A binder at this site has to cover a patch of leucines, prolines and other nonpolar side chains while also satisfying the charged and hydrogen-bonding groups scattered among them. The patch belongs to a rhodanese-like domain-containing protein from Roseobacteraceae, and the sequence used may be just one domain of it. The binder is a nanobody, numbered sequentially along its chain rather than by an antibody scheme. Every structure and outcome here is a computed view of the interface, not a laboratory finding.

Target sequence: MLEFLEIFVGDGQGLLVDARMPDVYAAATLPGAVNLPAQTLRADNPYRDDLLTALGVRNGDHAGAFDLMFFGAGADDQDAPNALRSLLETGYPATKLKYYRGGMDNWRALGLTVAGKL

Starting nanobody: QVQLQESGGGLVQAGGSLRLSCKASGISVSNYHMTWYRQAPGKERELVALILIGGSTFTVDSVKGRFTISRDNVQNTVYLEMNNLKPEDTAVYYCNAFDMYTGDRYWGQGTQVTVSS

In silico complex, binder last:
Amino acid sequence: MLEFLEIFVGDGQGLLVDARMPDVYAAATLPGAVNLPAQTLRADNPYRDDLLTALGVRNGDHAGAFDLMFFGAGADDQDAPNALRSLLETGYPATKLKYYRGGMDNWRALGLTVAGKL
Amino acid sequence: QVQLQESGGGLVQAGGSLRLSCKASGISVSNYHMTWYRQAPGKERELVALILIGGSTFTVDSVKGRFTISRDNVQNTVYLEMNNLKPEDTAVYYCNAFDMYTGDRYWGQGTQVTVSS
């Protein structure tokens, strides 16, 4: 997992994405993670199309879009699964989506460094 | 009353720089997804850059490496620093605040940027 995350982010086309709400992201997250709260990716959210454009989707073309690895609080958390489901509904390729199921709970249990942002 | 006021636009030669400001009142910029859009004459409004509540920033490919979005929570202001400007960047630039909890959006009146060759 750790070696994969270094390669995934280090290629410049992969984003490590914290799907949790902004306040928990700011308090502690995985180093290098960006925050895309699952709530913002819901189908009823008019801002979702702007996020897709920011992620590199061009008129439904996903060729230039980021590879994304989503995580949340842990294995029982629904933020990352909900974010992934929402992106799949837009036609985001499944081959560009990854899920770190262990999330913050597993990361802390391994004794790894966390980052605070804001 | 929520208000967004853009400033810093103007006429600049190609290769030049400008810094746009979006001063907010009635909201804290740190609690909103903040976005810069632009609209050239006869074109649809397009996304330029955004900064999310958590502080993560994104820019579209056409301005990548030239434009930087940032925010100052003390001044309650969002910036767009524009470098190496090209005539294609000529547009009215708009600031937008999006409340992810309510779905409300707030818009400024825009500031004109004109890049001469």
């Amino acid at each position: 997992m750790l070696e994969f995350l270094e390669i995934f982010v280090g290629d410049g086309q992969g984003l490590l994405v914290d799907a949790r709400m902004p306040d928990v992201y700011a308090a502690a997250t995985l180093p290098g993670a960006v925050n895309l709260p699952a709530q913002t990716l819901r189908a009823d959210n008019p801002y979702r199309d702007d996020l897709l454009t920011a992620l590199g989707v061009r008129n439904g073309d996903h060729a230039g879009a980021f590879d994304l690895m989503f995580f949340g609080a842990g294995a029982d958390d629904q933020d990352a699964p909900n974010a992934l489901r929402s992106l799949l509904e837009t036609g985001y390729p499944a081959t560009k989506l990854k899920y770190y199921r262990g999330g913050m709970d597993n990361w802390r249990a391994l004794g790894l460094t966390v980052a605070g942002k804001l | 009353q929520v208000q967004l006021q853009e400033s810093g636009g103007g006429l600049v030669q190609a290769g030049g720089s400008l810094r746009l400001s979006c001063k907010a009142s009635g909201i804290s910029v740190s609690n909103y997804h903040m976005t810069w859009y632009r609209q050239a004459p006869g074109k649809e409004r397009e996304l330029v850059a955004l900064i999310l509540i958590g502080g993560s920033t994104f820019t579209v490919d056409s301005v990548k490496g030239r434009f930087t979005i940032s925010r100052d929570n003390v001044q309650n202001t969002v910036y767009l620093e524009m470098n190496n400007l090209k005539p294609e960047d000529t547009a009215v630039y708009y600031c937008n605040a999006f409340d992810m909890y309510t779905g409300d959006r707030y818009w400024g009146q825009g500031t004109q940027v004109t890049v001469s060759s």

In the starting model, the nanobody's CDR2 lies against the target's Pro22, Val34 and nearby leucines, while CDR3 reaches from the target's Met21 to its Asp50. CDR1 meets the target's Thr40 and Tyr47, and framework residues add polar contacts with its Asp50 and Arg58. This design is the running best at the outset, and all mutations are in the nanobody.

F58L, in CDR2, is strongly disfavored by the calculation. The original Phe58 rests on the target's Leu15, Leu36 and Ala54, and with leucine there the complex has no reliable pose. Leucine is still hydrophobic, so the likely loss is the reach and flat face of the ring.

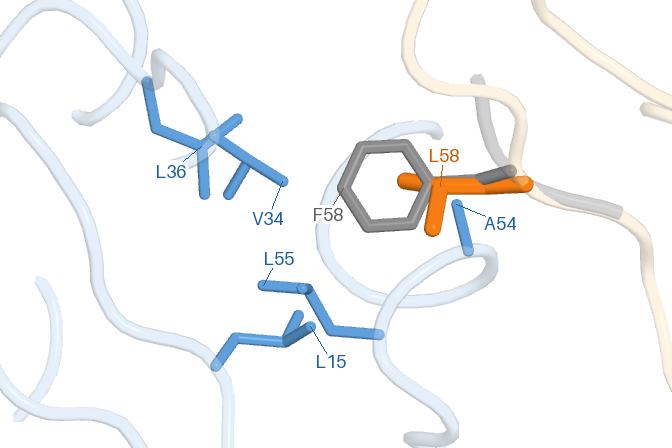
F58L beside the target's Leu15, Leu36 and Ala54, with the old side chain gray, the new one orange and target residues blue. In every panel, a dashed line is a polar contact in that particular model; the discussion ignores those that don't recur across predictions.

The calculation also heavily disfavors M100L, in CDR3. The nanobody's Met100 lies across the target's Met21, Pro22, Pro37 and Gln39, and its backbone hydrogen-bonds to Gln39. The leucine variant cannot be placed with confidence. Since the two side chains are similar in size, leucine's forked end may simply be the wrong shape.

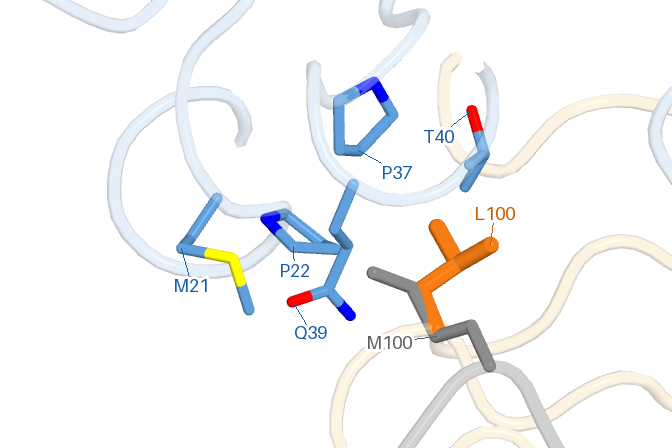
M100L among the target's Met21, Pro22, Pro37 and Gln39.

G54S, in CDR2, is disfavored by a wide margin. The nanobody's Gly54 only grazes the target's Pro22, Tyr25 and Asn35, yet serine leaves the binding mode uncertain. The contacts do not explain this, though the loop may need a backbone conformation that glycine adopts most easily.

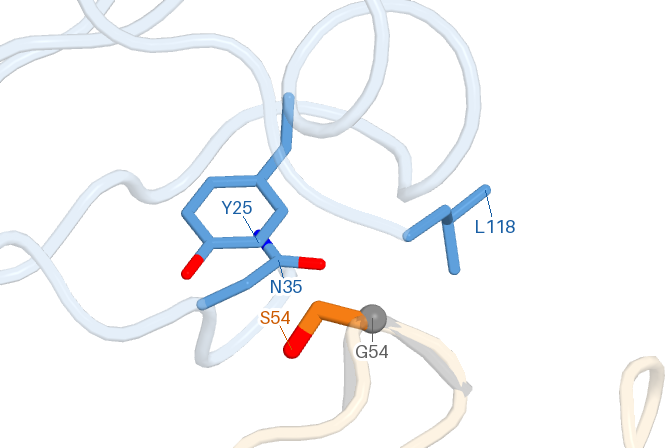
G54S, overlaid on the earlier pose, near the target's Tyr25 and Asn35.

Pairing L52P with S56L in CDR2 gives a design that is sharply disfavored. In the running best, Leu52 touches the target's Leu51, while Ser56 sits on the target's Val34 and hydrogen-bonds to the backbone of its Asn35. No dependable pose remains. Proline constrains the backbone and leucine removes a hydroxyl, but this design cannot separate those effects.

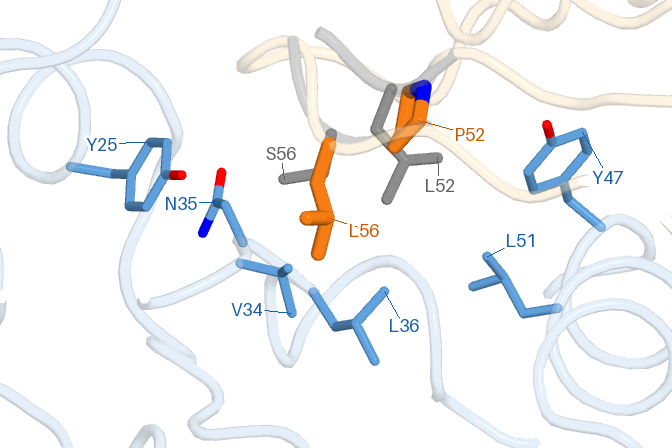
L52P and S56L, overlaid on the earlier pose, with the target's Val34, Asn35 and Leu51.

L52S is strongly disfavored too. It replaces the CDR2 leucine that meets the target's Leu51 with a short polar side chain, and the model no longer settles on an arrangement. Serine probably leaves a gap against this nonpolar surface.

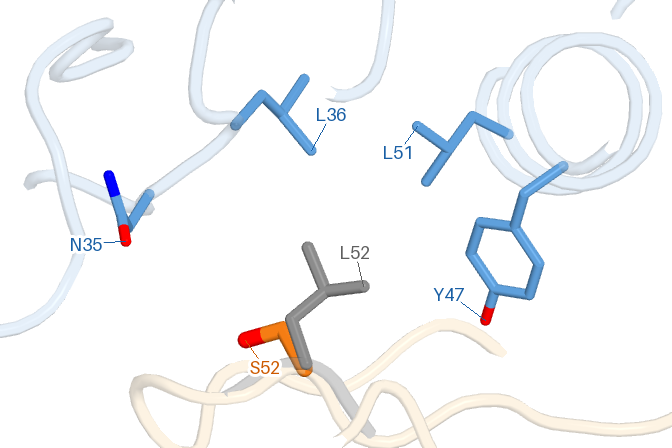
L52S, overlaid on the earlier pose, facing the target's Leu36 and Leu51.

With I53Y, the calculation comes down heavily against the design. Ile53 of CDR2 leans on the target's Pro22, whereas the tyrosine variant has no trustworthy placement. Aromatic rings often stack well on proline, but this spot may suit only a more compact side chain.

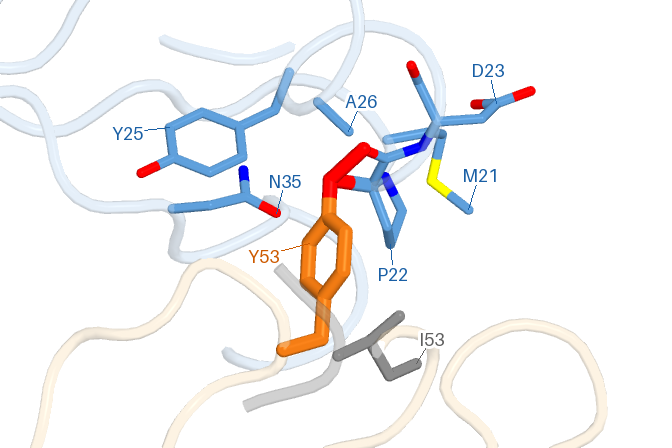
I53Y next to the target's Pro22, Asp23 and Tyr25.

R105H, in CDR3, is greatly disfavored. The nanobody's Arg105 forms a salt bridge with the target's Asp50, and the pose becomes uncertain without it. Histidine is shorter and mostly uncharged at neutral pH, so it is probably a poor partner for that carboxylate.

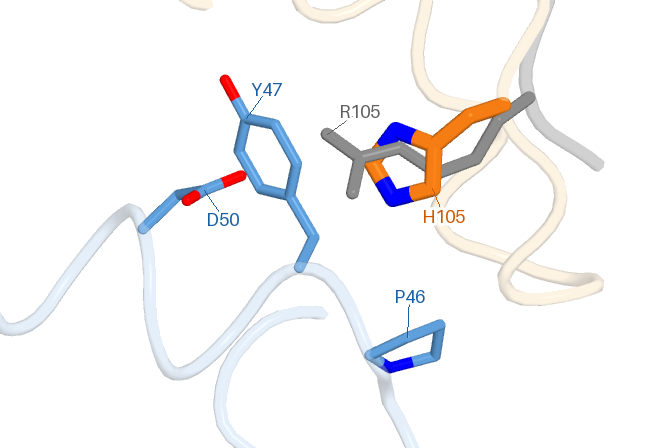
R105H, overlaid on the earlier pose, near the target's Tyr47 and Asp50.

The calculation strongly disfavors H33L in CDR1 combined with F58W in CDR2. The nanobody's His33 hydrogen-bonds to the target's Thr40 and lies against its Tyr47, while Phe58 covers the nonpolar patch around the target's Leu15. The variant yields no credible complex. Either the loss of a polar ring at 33 or the extra bulk at 58 could be responsible.

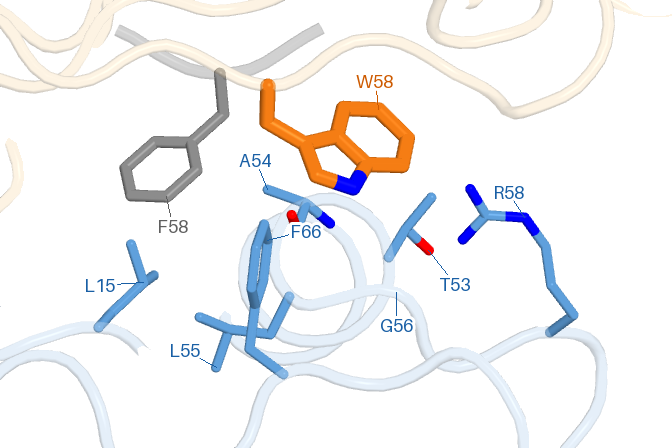
The F58W mutation of this pair, with the target's Leu15, Ala54 and Phe66.

S56L by itself is far less favored than the running best. It trades the CDR2 serine beside the target's Val34 and Asn35 for a larger, purely nonpolar group, and no firm pose emerges. This mutation is therefore damaging without L52P, perhaps because the exposed backbone at the edge of the target's strand suits a small polar neighbor.

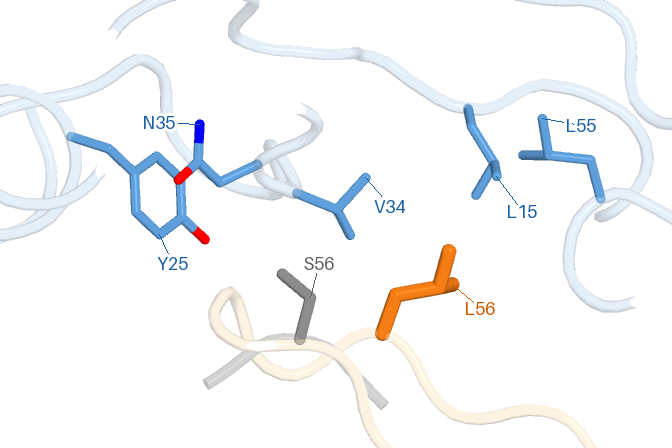
S56L beside the target's Val34 and Asn35.

L52V is also disfavored by a large margin. Valine keeps the hydrophobic character of the CDR2 leucine that touches the target's Leu51, but the docking is again unreliable. Taken with the serine result, this suggests that position 52 needs leucine's length as well as its chemistry.

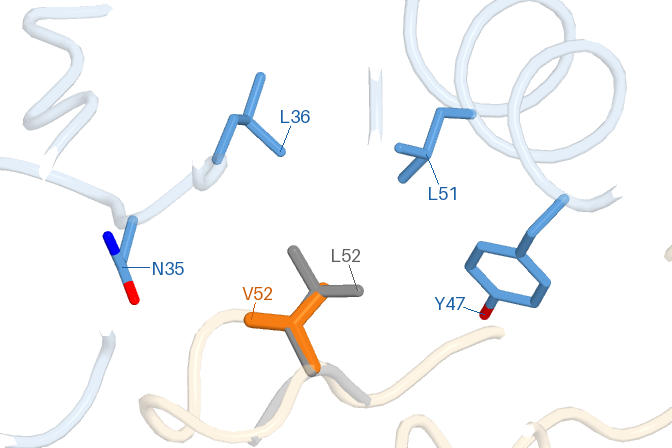
L52V, overlaid on the earlier pose, with the target's Leu36 and Leu51.

The calculation weighs heavily against S56G. Glycine removes the CDR2 side chain that sits by the target's Val34 and Asn35, and the nanobody's position is left unresolved. Excess bulk cannot be the only hazard at 56, and glycine may both give up contact and loosen the loop.

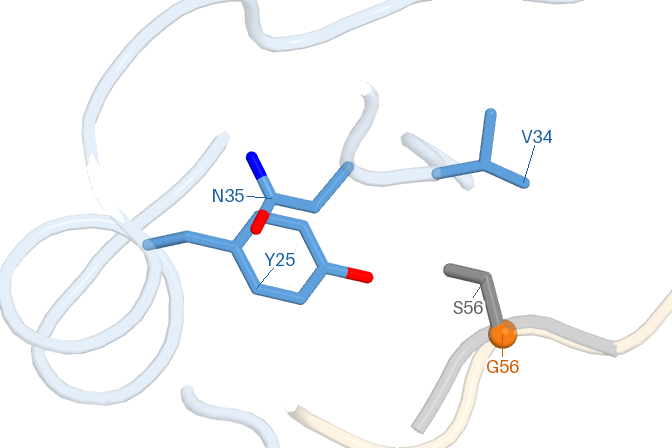
S56G, overlaid on the earlier pose, near the target's Val34 and Asn35.

Together, I53K and G54F in CDR2 are strongly disfavored. One puts a charge where isoleucine meets the target's Pro22, and the other puts a large ring where glycine skims the target's surface. The resulting pose is not reliable. The earlier serine result casts suspicion on position 54, but lysine's share is unknown.

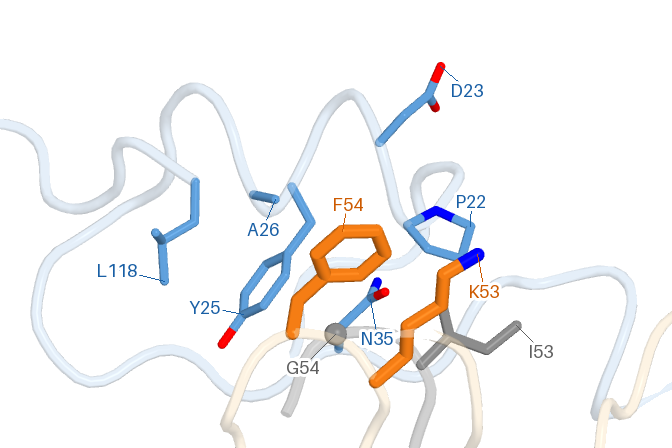
I53K and G54F near the target's Pro22, Tyr25 and Asn35.

F58L with R105L falls far short of the running best in the calculation. The design gives up both the CDR2 ring on the target's Leu15, Leu36 and Ala54 and the CDR3 charge paired with its Asp50, and it has no well-defined pose. F58L is already damaging alone, so little can be concluded about leucine at 105.

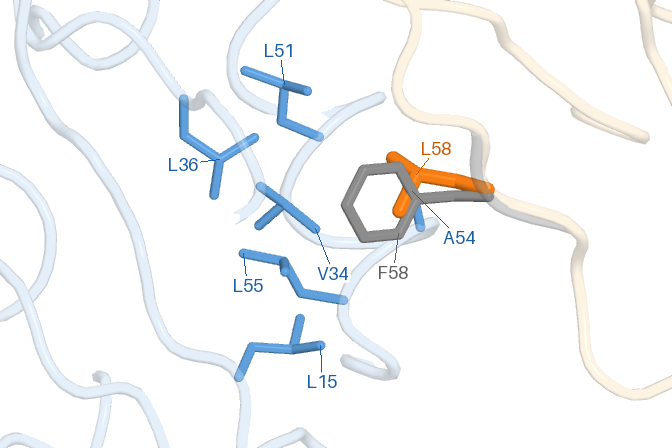
The F58L mutation of this pair, overlaid on the earlier pose, with the target's Leu15, Leu36 and Ala54.

S56D is favored by the calculation and becomes the running best. The CDR2 aspartate stays on the target's Val34, although it lacks serine's hydrogen bond to the Asn35 backbone, which shows that this bond is dispensable in the model. Other nanobody residues adjust: Leu52 shifts from the target's Leu51 to its Leu36, Phe58 lets go of Leu36, and Met100 picks up the target's Thr40 as His33 loses its hydrogen bond there. Aspartate gains no salt bridge, so its own contacts do not explain the improvement. A short polar side chain may help the loop seat itself.

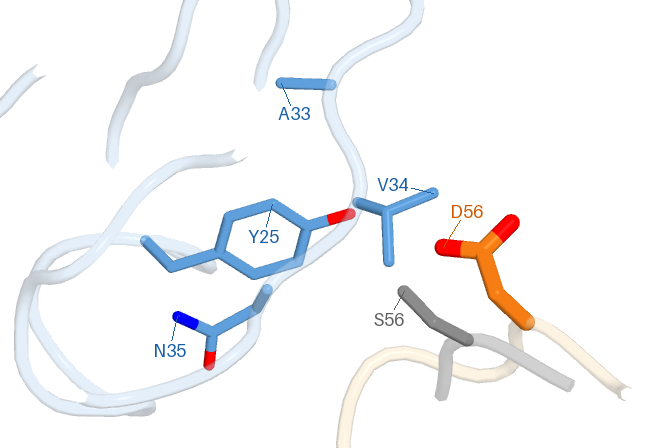
S56D with the target's Ala33, Val34 and Asn35.

Made on the design that now carries Asp56, M100G is heavily disfavored. It strips away the CDR3 side chain covering the target's Met21, Pro22, Pro37, Gln39 and Thr40, and the complex loses its definition. Glycine could still make the backbone hydrogen bond to the target's Gln39, so lost packing or added flexibility is the likelier cause.

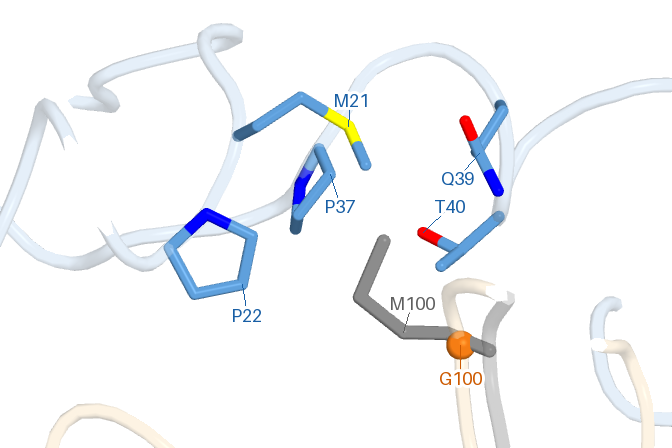
M100G, overlaid on the earlier pose, among the target's Met21, Pro22, Pro37, Gln39 and Thr40.

The calculation strongly disfavors G54R together with F58Y, both in CDR2. In the running best, Gly54 just brushes the target's Tyr25, and Phe58 nestles against its Leu15, Val34, Ala54 and Phe66. The variant finds no convincing placement. Arginine may distort the loop, or tyrosine's hydroxyl may sit poorly in nonpolar surroundings, and the two cannot be told apart here.

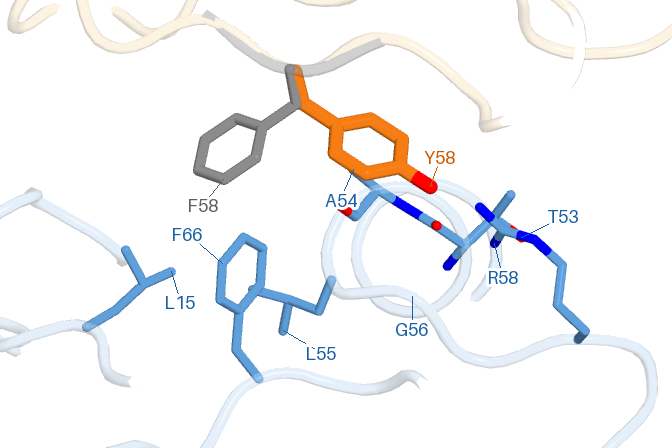
The F58Y mutation of this pair, overlaid on the earlier pose, with the target's Leu15, Ala54 and Phe66.

F98Y with M100V, both in CDR3, is favored, and the pair joins S56D in the running best. Phe98 only touches the target's Asn45 and Tyr47, whereas Tyr98 keeps the Tyr47 contact and hydrogen-bonds to Asn45. Val100 gives up methionine's packing against the target's Gln39 but retains the backbone hydrogen bond to it, along with contact to Met21, Pro22, Pro37 and Thr40.

Nearby, the nanobody's Tyr101 gains contact with the target's Pro22 and a hydrogen bond to its Asp23 backbone. The nanobody's His33 takes over from Thr35 in hydrogen bonding to the target's Tyr47, and its Leu50 leaves the target's Ala54. The added hydroxyl at 98 and a compact side chain at 100 may let CDR3 fit more closely, but neither mutation can be credited alone.

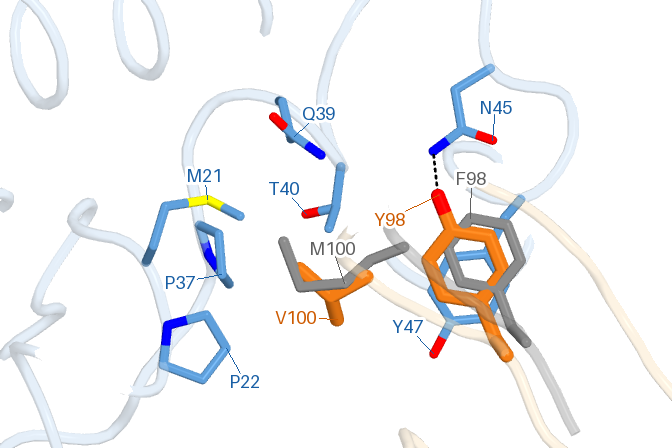
F98Y and M100V with the target's Met21, Pro22, Pro37, Gln39, Asn45 and Tyr47.

D56N with F58W, both in CDR2, is strongly disfavored, so the running best stands. Asn56 keeps aspartate's contact with the target's Val34 and adds Leu15. Trp58 stays on the target's Ala54 but abandons Leu15 and Phe66, instead lying against Thr53 and hydrogen-bonding to its backbone. The nanobody's Ile53 gains a backbone hydrogen bond with the target's Asn35 and contact with its Tyr25, while the nanobody's Leu47 moves from the target's Ala54 to its Asp50. Meanwhile, His33 loses its hydrogen bond to the target's Tyr47, and Val100 loses the target's Met21. The new contacts apparently do not make up for the displaced ring, although the loss of charge at 56 could also matter.

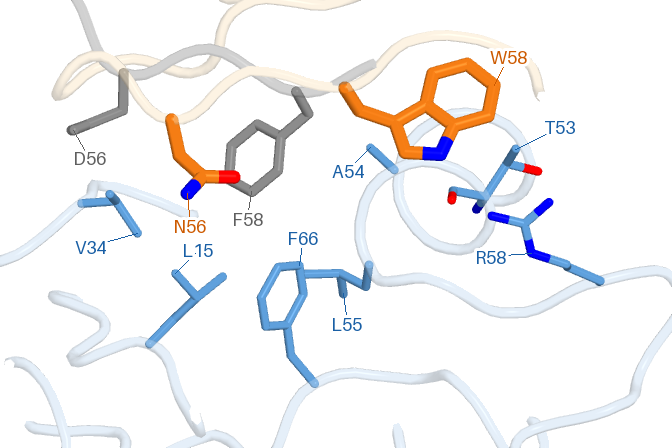
D56N and F58W with the target's Leu15, Val34, Thr53, Ala54 and Phe66.

The best design overall carries S56D, F98Y and M100V. The calculation favors it far above the start and predicts its interface with confidence.

Its sequence is: QVQLQESGGGLVQAGGSLRLSCKASGISVSNYHMTWYRQAPGKERELVALILIGGDTFTVDSVKGRFTISRDNVQNTVYLEMNNLKPEDTAVYYCNAYDVYTGDRYWGQGTQVTVSS

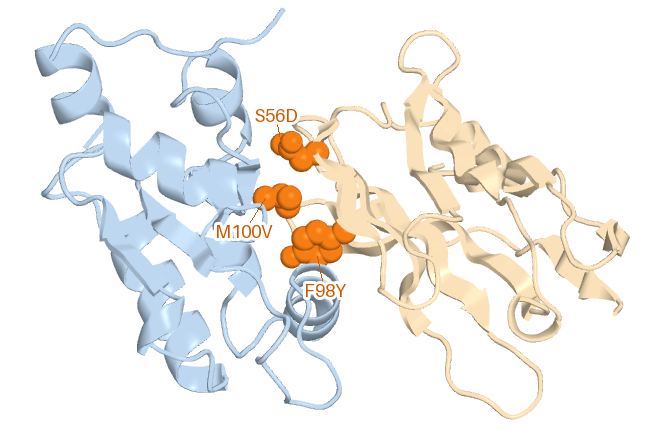
The whole final complex, with the target pale blue, the nanobody pale orange and the side chains that differ from the start shown as orange spheres.

For this target, the predictions favor a closely fitted, nonpolar CDR2. That means Phe58 on the target's Leu15, Ala54 and Phe66, Leu52 against its Leu36, Ile53 on its Pro22, and glycine at nanobody position 54. Position 56, beside the target's Val34, does best with a short polar side chain, with aspartate ahead of serine.

In CDR3, they favor a nonpolar residue at 100 over the target's Met21, Pro22 and Pro37, with its backbone bonded to Gln39. Valine there and tyrosine at 98, which reaches the target's Asn45, are supported as a pair. Arg105 supplies the long positive side chain for the target's Asp50. The best model also uses His33 at the target's Tyr47, Tyr101 at its Asp23, and the framework's Tyr37, Leu47 and Asp61 at its Asp50, Ala54 and Arg58 respectively, though none of these is tested alone.

The predictions argue against shortening the side chain at nanobody position 52, and against tyrosine at 53, leucine or glycine at 56 and 100, and histidine at 105. Every design that replaces Gly54 or Phe58 is disfavored, some with other mutations alongside. Even conservative hydrophobic swaps can undo the modelled pose, so the calculation appears to reward exact shape at this site more than hydrophobicity alone.